# Design review: a nanobody against an archaeal CRM domain-containing protein

Target sequence: MLQQKEIQLGKKGITPEFIKDIENRLEKHRNITLKVGVLKSIRPEGKADVKKYADELVEKLGEKYTVKTLGFSIFLRKWRKARVPKE

Starting nanobody sequence: QVQLVESGGGMVQPGGSLRLSCAASGFTSSAYYDSWVRRAPGKGPEWVSVINYSGSSTSYADSVEGRFTISRDNAKNTLYLQMNSLKPEDTALYYCARRSLYWDEPPNIYWGQGTQVTVSS

The site on this CRM domain-containing protein runs from a helix bearing K51, D55, V58 and E59, through a turn at G62 and E63, into a strand bearing T66, V67 and K68. A second strand and the target's C-terminal tail complete it. The starting binder meets the helix and turn with CDR1 and CDR2, pairs its CDR3 backbone with target V67, and rests its framework against the tail.

Every binding outcome here comes from a computed interface, and the structures too are predicted, not measured. Numbering is sequential along each chain and follows no antibody scheme.

## CDR1 and CDR2 at the turn after the helix

Round 1 changes Y to L at position 33 of the binder, where the tyrosine lies against target G62 and E63 and hydrogen bonds to the E63 backbone. The variant's affinity is estimated to be close to that of the starting design, which remains the running best. L33 still touches E63, and binder S59 gains a hydrogen bond to it, which may offset the one lost.

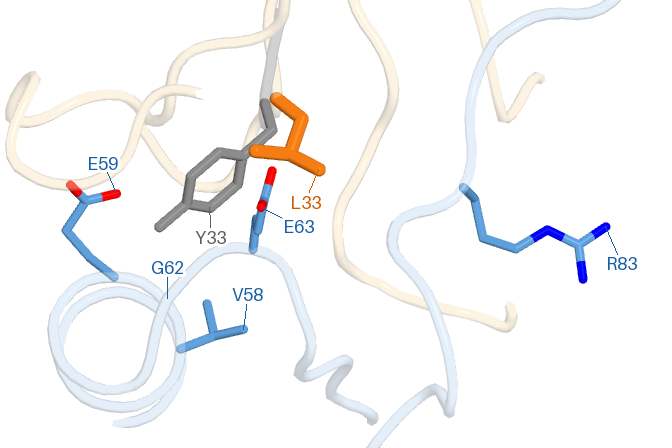
Y to L at position 33 near target G62 and E63, with the old side chain gray, the new one orange and target residues blue. Each close-up shows one of several predicted models, with close polar atoms joined by dashes; some don't hold up in repeat predictions, and the text doesn't count them.

Round 2 combines Y to K at position 33 with N to T at position 52, altering the ring on the turn and a hydrogen bond partner of target E59. Predicted binding is weaker than in the running best. The model cannot place this variant reliably, so the cause is unclear, but a positive charge near two glutamates evidently guarantees no gain.

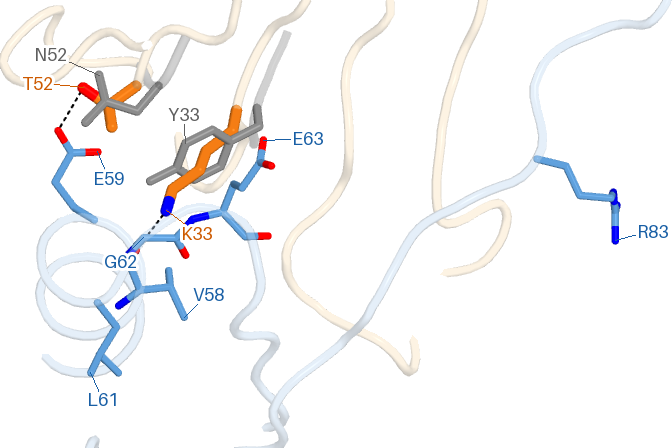
Y to K at position 33 and N to T at position 52, with target E59, G62 and E63.

Round 3 makes S to K at position 29, which grazes target K51, and Y to E at position 33, which covers the turn. The computed outcome is essentially no change in engagement. K29 finds no lasting partner, and E33 only brushes target E63. The tyrosine's hydrogen bond again appears dispensable.

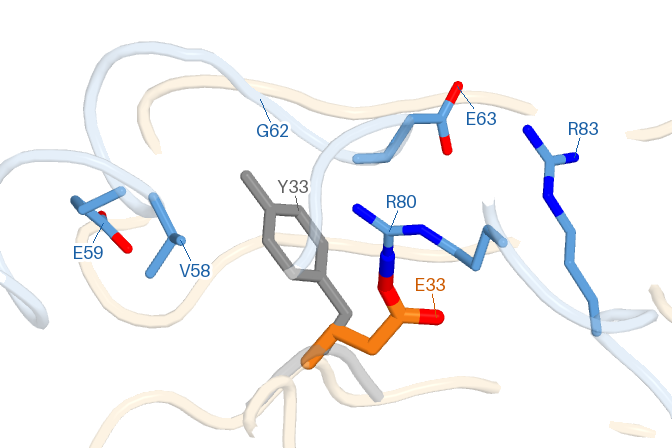
Y to E at position 33, with target E59, G62, E63 and R83.

Round 4 substitutes Y to F at both positions 33 and 53, removing the hydroxyls from the ring on the turn and from one that skims target E59. With these substitutions the complex is predicted to be more stable, and the variant becomes the running best. F33 rests on target E63, the F53 backbone hydrogen bonds to E59, and binder W47 meets target R83. Phenylalanine may preserve packing without the cost of stripping water from a hydroxyl, though this round cannot divide the credit.

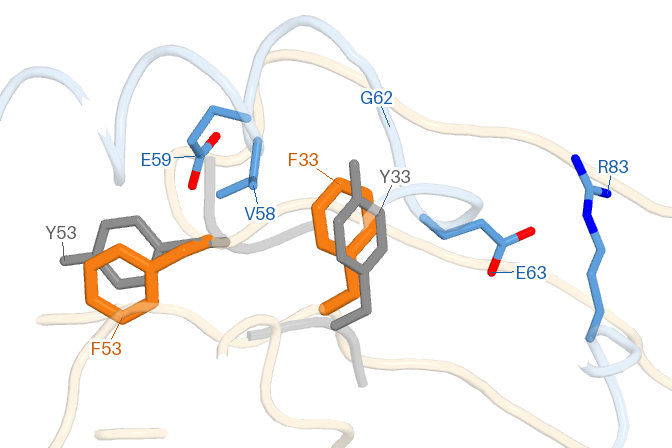
Y to F at positions 33 and 53, with target E59, G62 and E63.

Round 5 makes F to Y at position 53, whose backbone bonds to target E59, and S to Q at binder position 59, which lightly touches target R83. Modelled binding should persist about unchanged, so neither is kept. Y53 retains the backbone bond, and Q59 adds a hydrogen bond to R83. Unless the effects cancel, the hydroxyl at position 53 matters little.

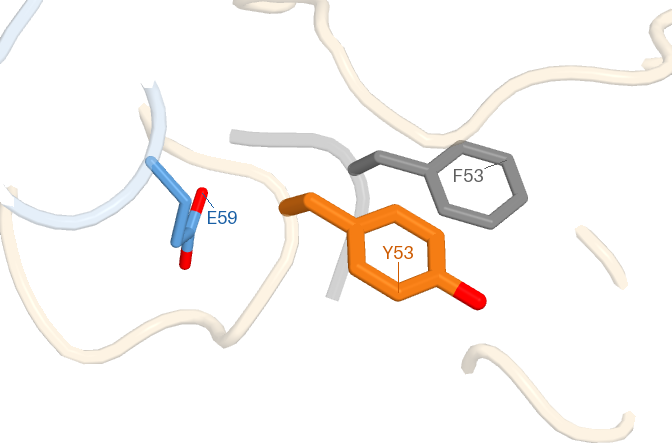
F to Y at position 53, beside target E59.

## Around the acidic face of the helix

Round 6 changes A to V at position 31, where the alanine sits against target D55. Modelled in complex with the target, the variant is seemingly a stronger binder, and it becomes the running best. V31 stays on D55, binder Y102 gains contact with target K51 and a hydrogen bond to the D55 backbone, and binder P45 reaches target P85. The benefit may come from a small resettling of the whole interface.

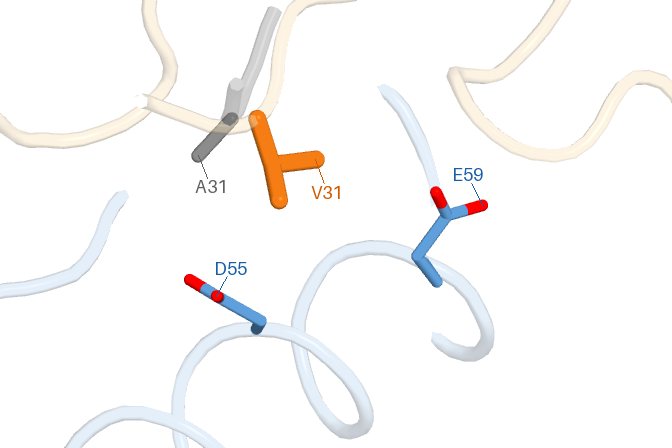
A to V at position 31, with target D55 and E59.

Round 7 changes V to G at position 31, deleting the side chain that touches target D55. Estimated affinity is close to that of the running best, and valine stays. G31 makes only glancing contact, but binder S30 now hydrogen bonds to D55 and Y102 leans on it. A more flexible loop may let neighbours compensate, and bulk alone cannot explain the results at this position.

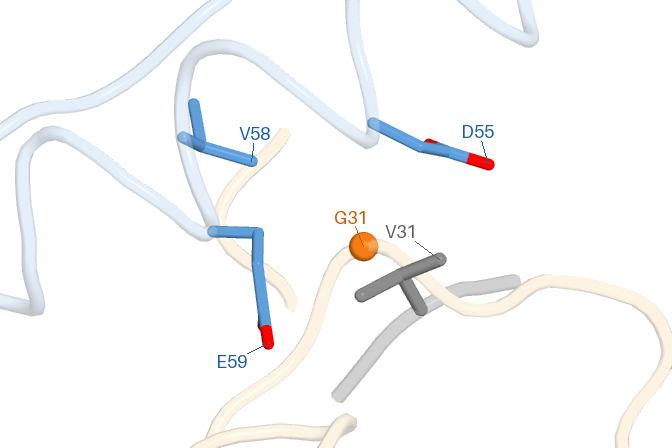
V to G at position 31, with target D55, V58 and E59.

Round 8 pairs V to A at position 31, on target D55, with R to L at position 99, which skirts target E63, W79, A82 and R83. The computed association is weaker than in the running best. A31 still touches D55 and L99 lies against R83, but binder Y102 loses its bond to the D55 backbone. Undoing round 6 could account for the loss, so the leucine's own effect is unknown.

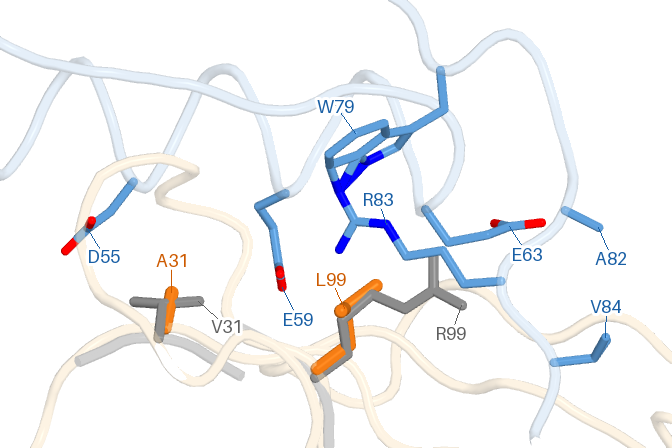
R to L at position 99 and V to A at position 31, with target D55, E63, W79 and R83.

Round 9 makes V to H at position 50, which touches target E63, and S to R at position 54, whose backbone bonds to target E59. The predicted outcome is a large loss of engagement. No dependable binding arrangement emerges. Both new side chains are larger, so crowding is plausible, but neither can be singled out.

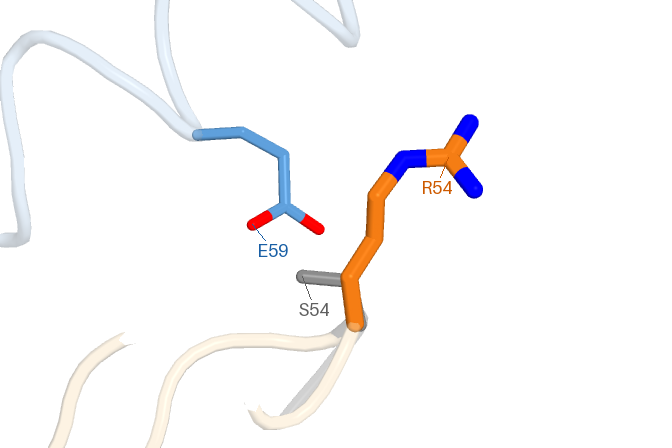
S to R at position 54 near target E59, with the variant laid onto the earlier design's pose.

## CDR3 between helix and strands, and its neighbouring loops

Round 10 combines F to Y at position 33 with Y to W at position 102. F33 touches target E59, G62 and E63, while Y102 lies among target K51, A54 and V67 and hydrogen bonds to D55. With both substitutions, the complex is expected to be far less stable. Its geometry is uncertain, though tryptophan may be too large for the space between helix and strand.

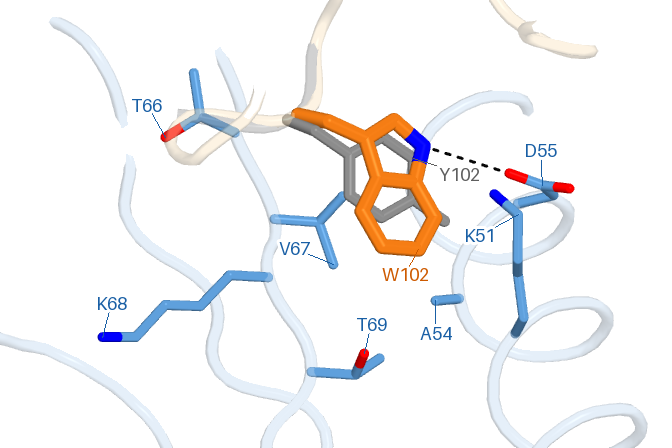
Y to W at position 102, with target K51, A54, D55 and V67.

Round 11 replaces the same two rings, with F to L at position 33 and Y to N at position 102. By prediction, binding should weaken sharply. The model offers no trustworthy contacts. Leucine is tolerated in round 1, on an earlier background, so suspicion leans toward asparagine, which is polar but lacks tyrosine's reach and packing surface.

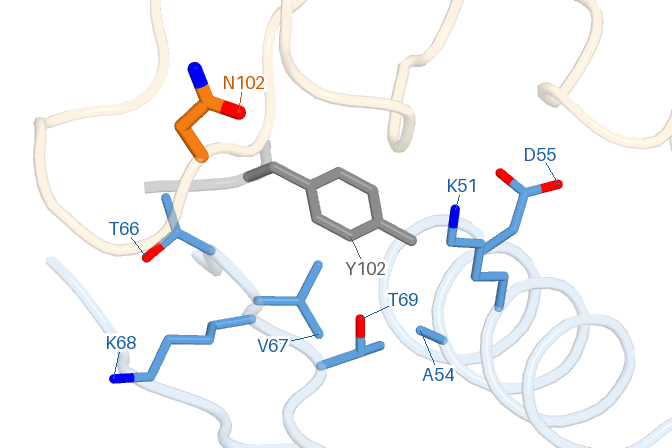
Y to N at position 102, with target K51, A54, D55 and V67.

Round 12 makes S to I at position 54 and Y to F at position 102, residues that hydrogen bond to target E59 and D55 respectively. The modelled variant is seemingly a much weaker binder, with no settled placement. Phenylalanine cannot supply the hydroxyl for D55, and isoleucine puts a branched hydrocarbon beside E59. Either could be responsible.

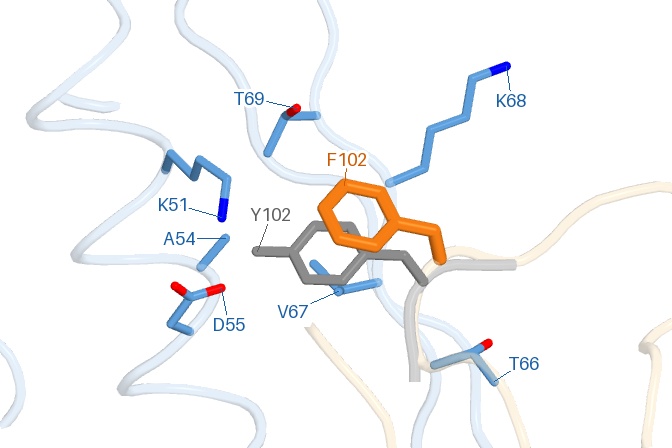
Y to F at position 102, with target K51, A54, D55 and V67.

Round 13 pairs F to M at position 33, on the target's turn, with D to Y at position 104, which rests against target K68. Affinity is estimated to be far lower than that of the running best, and the new contacts cannot be read. Losing an acid beside the lysine is one possible cause, and exchanging a flat ring for a flexible chain is another.

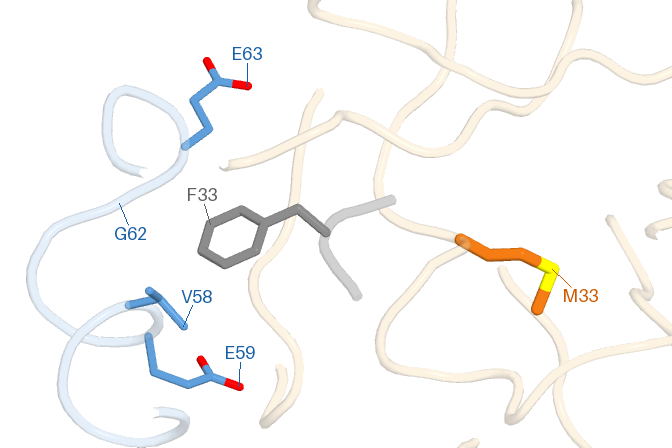
F to M at position 33 near target E59, G62 and E63, with the variant laid onto the earlier design's pose.

Round 14 makes F to M at position 33 and Y to R at position 102, replacing the rings at the turn and beside target D55. Predicted binding is much weaker than in the running best, again without a reliable geometry. Arginine could in principle pair with D55, but it would also approach the positive target K51. Methionine's share remains unresolved.

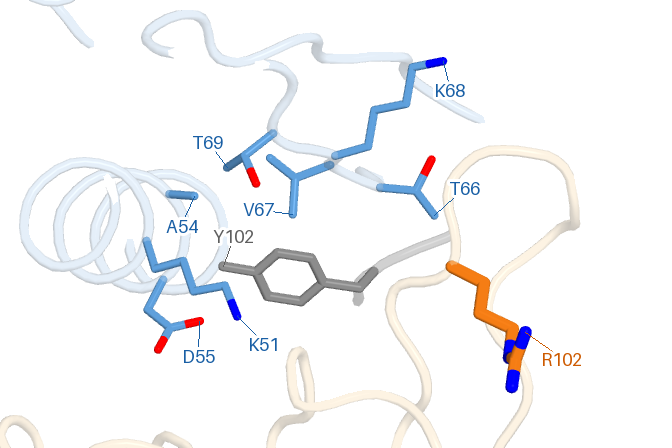
Y to R at position 102, with target K51, A54, D55 and V67.

Round 15 changes W to R at position 103. The tryptophan spreads over target T66, V67, K68, F75, L76, R77 and W79, and its backbone bonds to T66 and V67. The computed outcome is a loss of engagement. R103 keeps the backbone pairing with V67 but packs only against T66 and brings its charge close to R77. Binder L101 also loses its bond to T66. Reduced packing and charge repulsion are the likely causes.

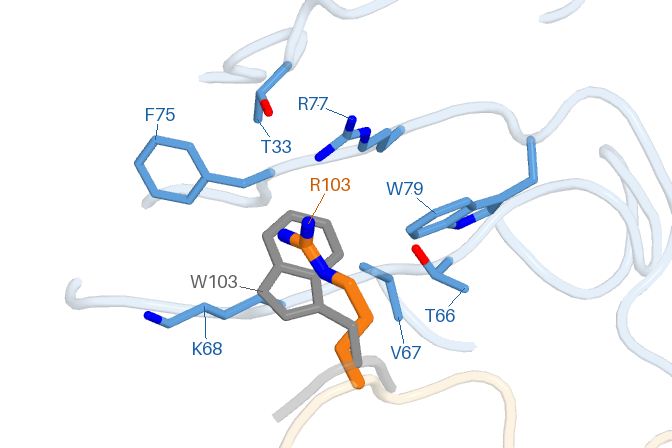
W to R at position 103, with target T66, V67, K68, F75, R77 and W79.

Round 16 changes only F to Y at position 33, where the ring touches target E59, G62 and E63. With the hydroxyl restored, the complex is predicted to be less stable. Y33 regains its bond to the E63 backbone, but E59 loses its packing with binder residues 33 and 52 and its bond to binder F53. Satisfying the hydroxyl appears to draw the loops away from E59, so the added hydrogen bond may cost more than it returns.

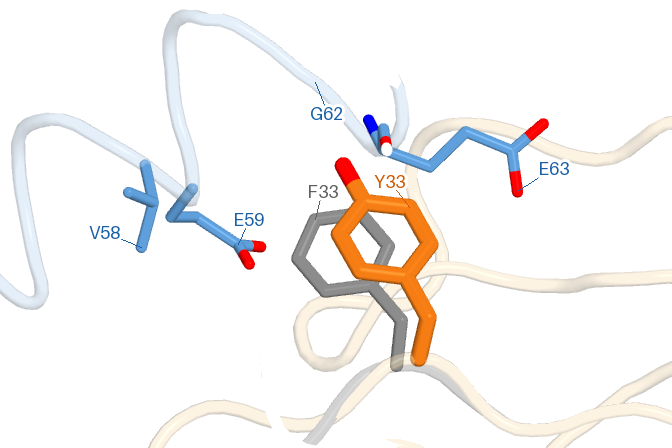
F to Y at position 33, with target V58, E59, G62 and E63.

Round 17 makes S to K at position 57 and L to V at position 101. S57 has no consistent partner, while L101 touches target V58 and E63 and bonds through its backbone to T66 and V67. Modelled binding should strengthen, and both substitutions are carried forward. K57 lies against target K60 and L61, and V101 keeps V58 and both backbone bonds. Binder N52 and R99 gain hydrogen bonds to the backbones of target E59 and E63 respectively. Binder Y102 now hydrogen bonds to target K51 instead of packing against it, and gives up its bond to the D55 backbone. Lysine's long chain may add packing while the smaller valine lets CDR3 settle, but their contributions are not separated.

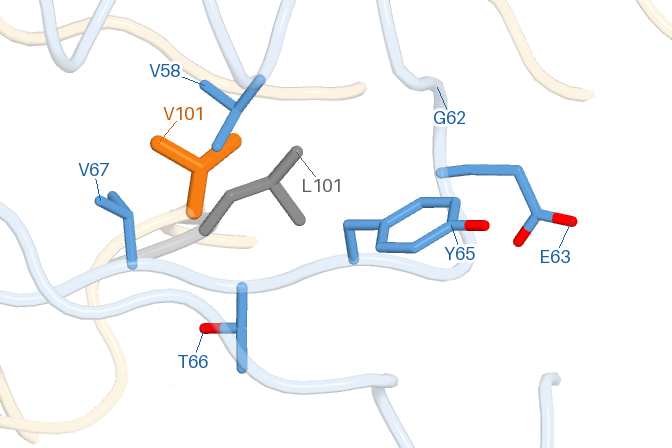
L to V at position 101, with target V58, E63, T66 and V67.

## The whole interface

The best design overall comes from round 17 and is predicted to bind far better than the start. It carries A to V at position 31, Y to F at positions 33 and 53, S to K at position 57 and L to V at position 101, and its interface is modelled with confidence.

Final sequence: QVQLVESGGGMVQPGGSLRLSCAASGFTSSVYFDSWVRRAPGKGPEWVSVINFSGSKTSYADSVEGRFTISRDNAKNTLYLQMNSLKPEDTALYYCARRSVYWDEPPNIYWGQGTQVTVSS

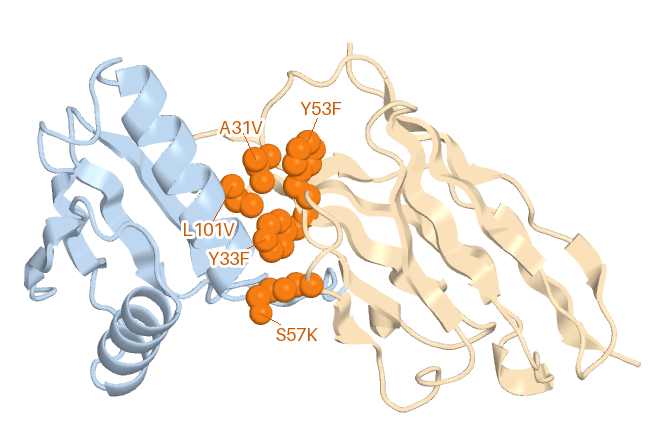
The whole final complex, with the target pale blue, the binder pale orange and side chains that differ from the start as orange spheres.

## What the target wants

The predictions favor a CDR3 whose backbone pairs with target V67 through positions 101 and 103, with an aliphatic side chain at 101 against target V58 and tryptophan at 103 across the strands. They also favor keeping Y102, which combines ring packing with hydrogen bonds to target K51 and D55. Every variant replacing it fares far worse, although each carries a second substitution.

At the helix and turn, the predictions prefer phenylalanine to tyrosine at binder position 33 and valine to alanine at 31, where glycine does about as well as valine. The small polar N52 and S54 hold target E59, and K57 extends the contact along the helix, though its benefit is seen only together with V101. Binder framework residues V37, P45, W47 and W111 cover the target's tail and remain untested.

The clearest things to avoid are arginine at binder position 103, near target R77, and the tyrosine hydroxyl at 33. On the weaker evidence of paired substitutions, the predictions also favor keeping positions 50 and 54 small and leaving N52 and D104 in place.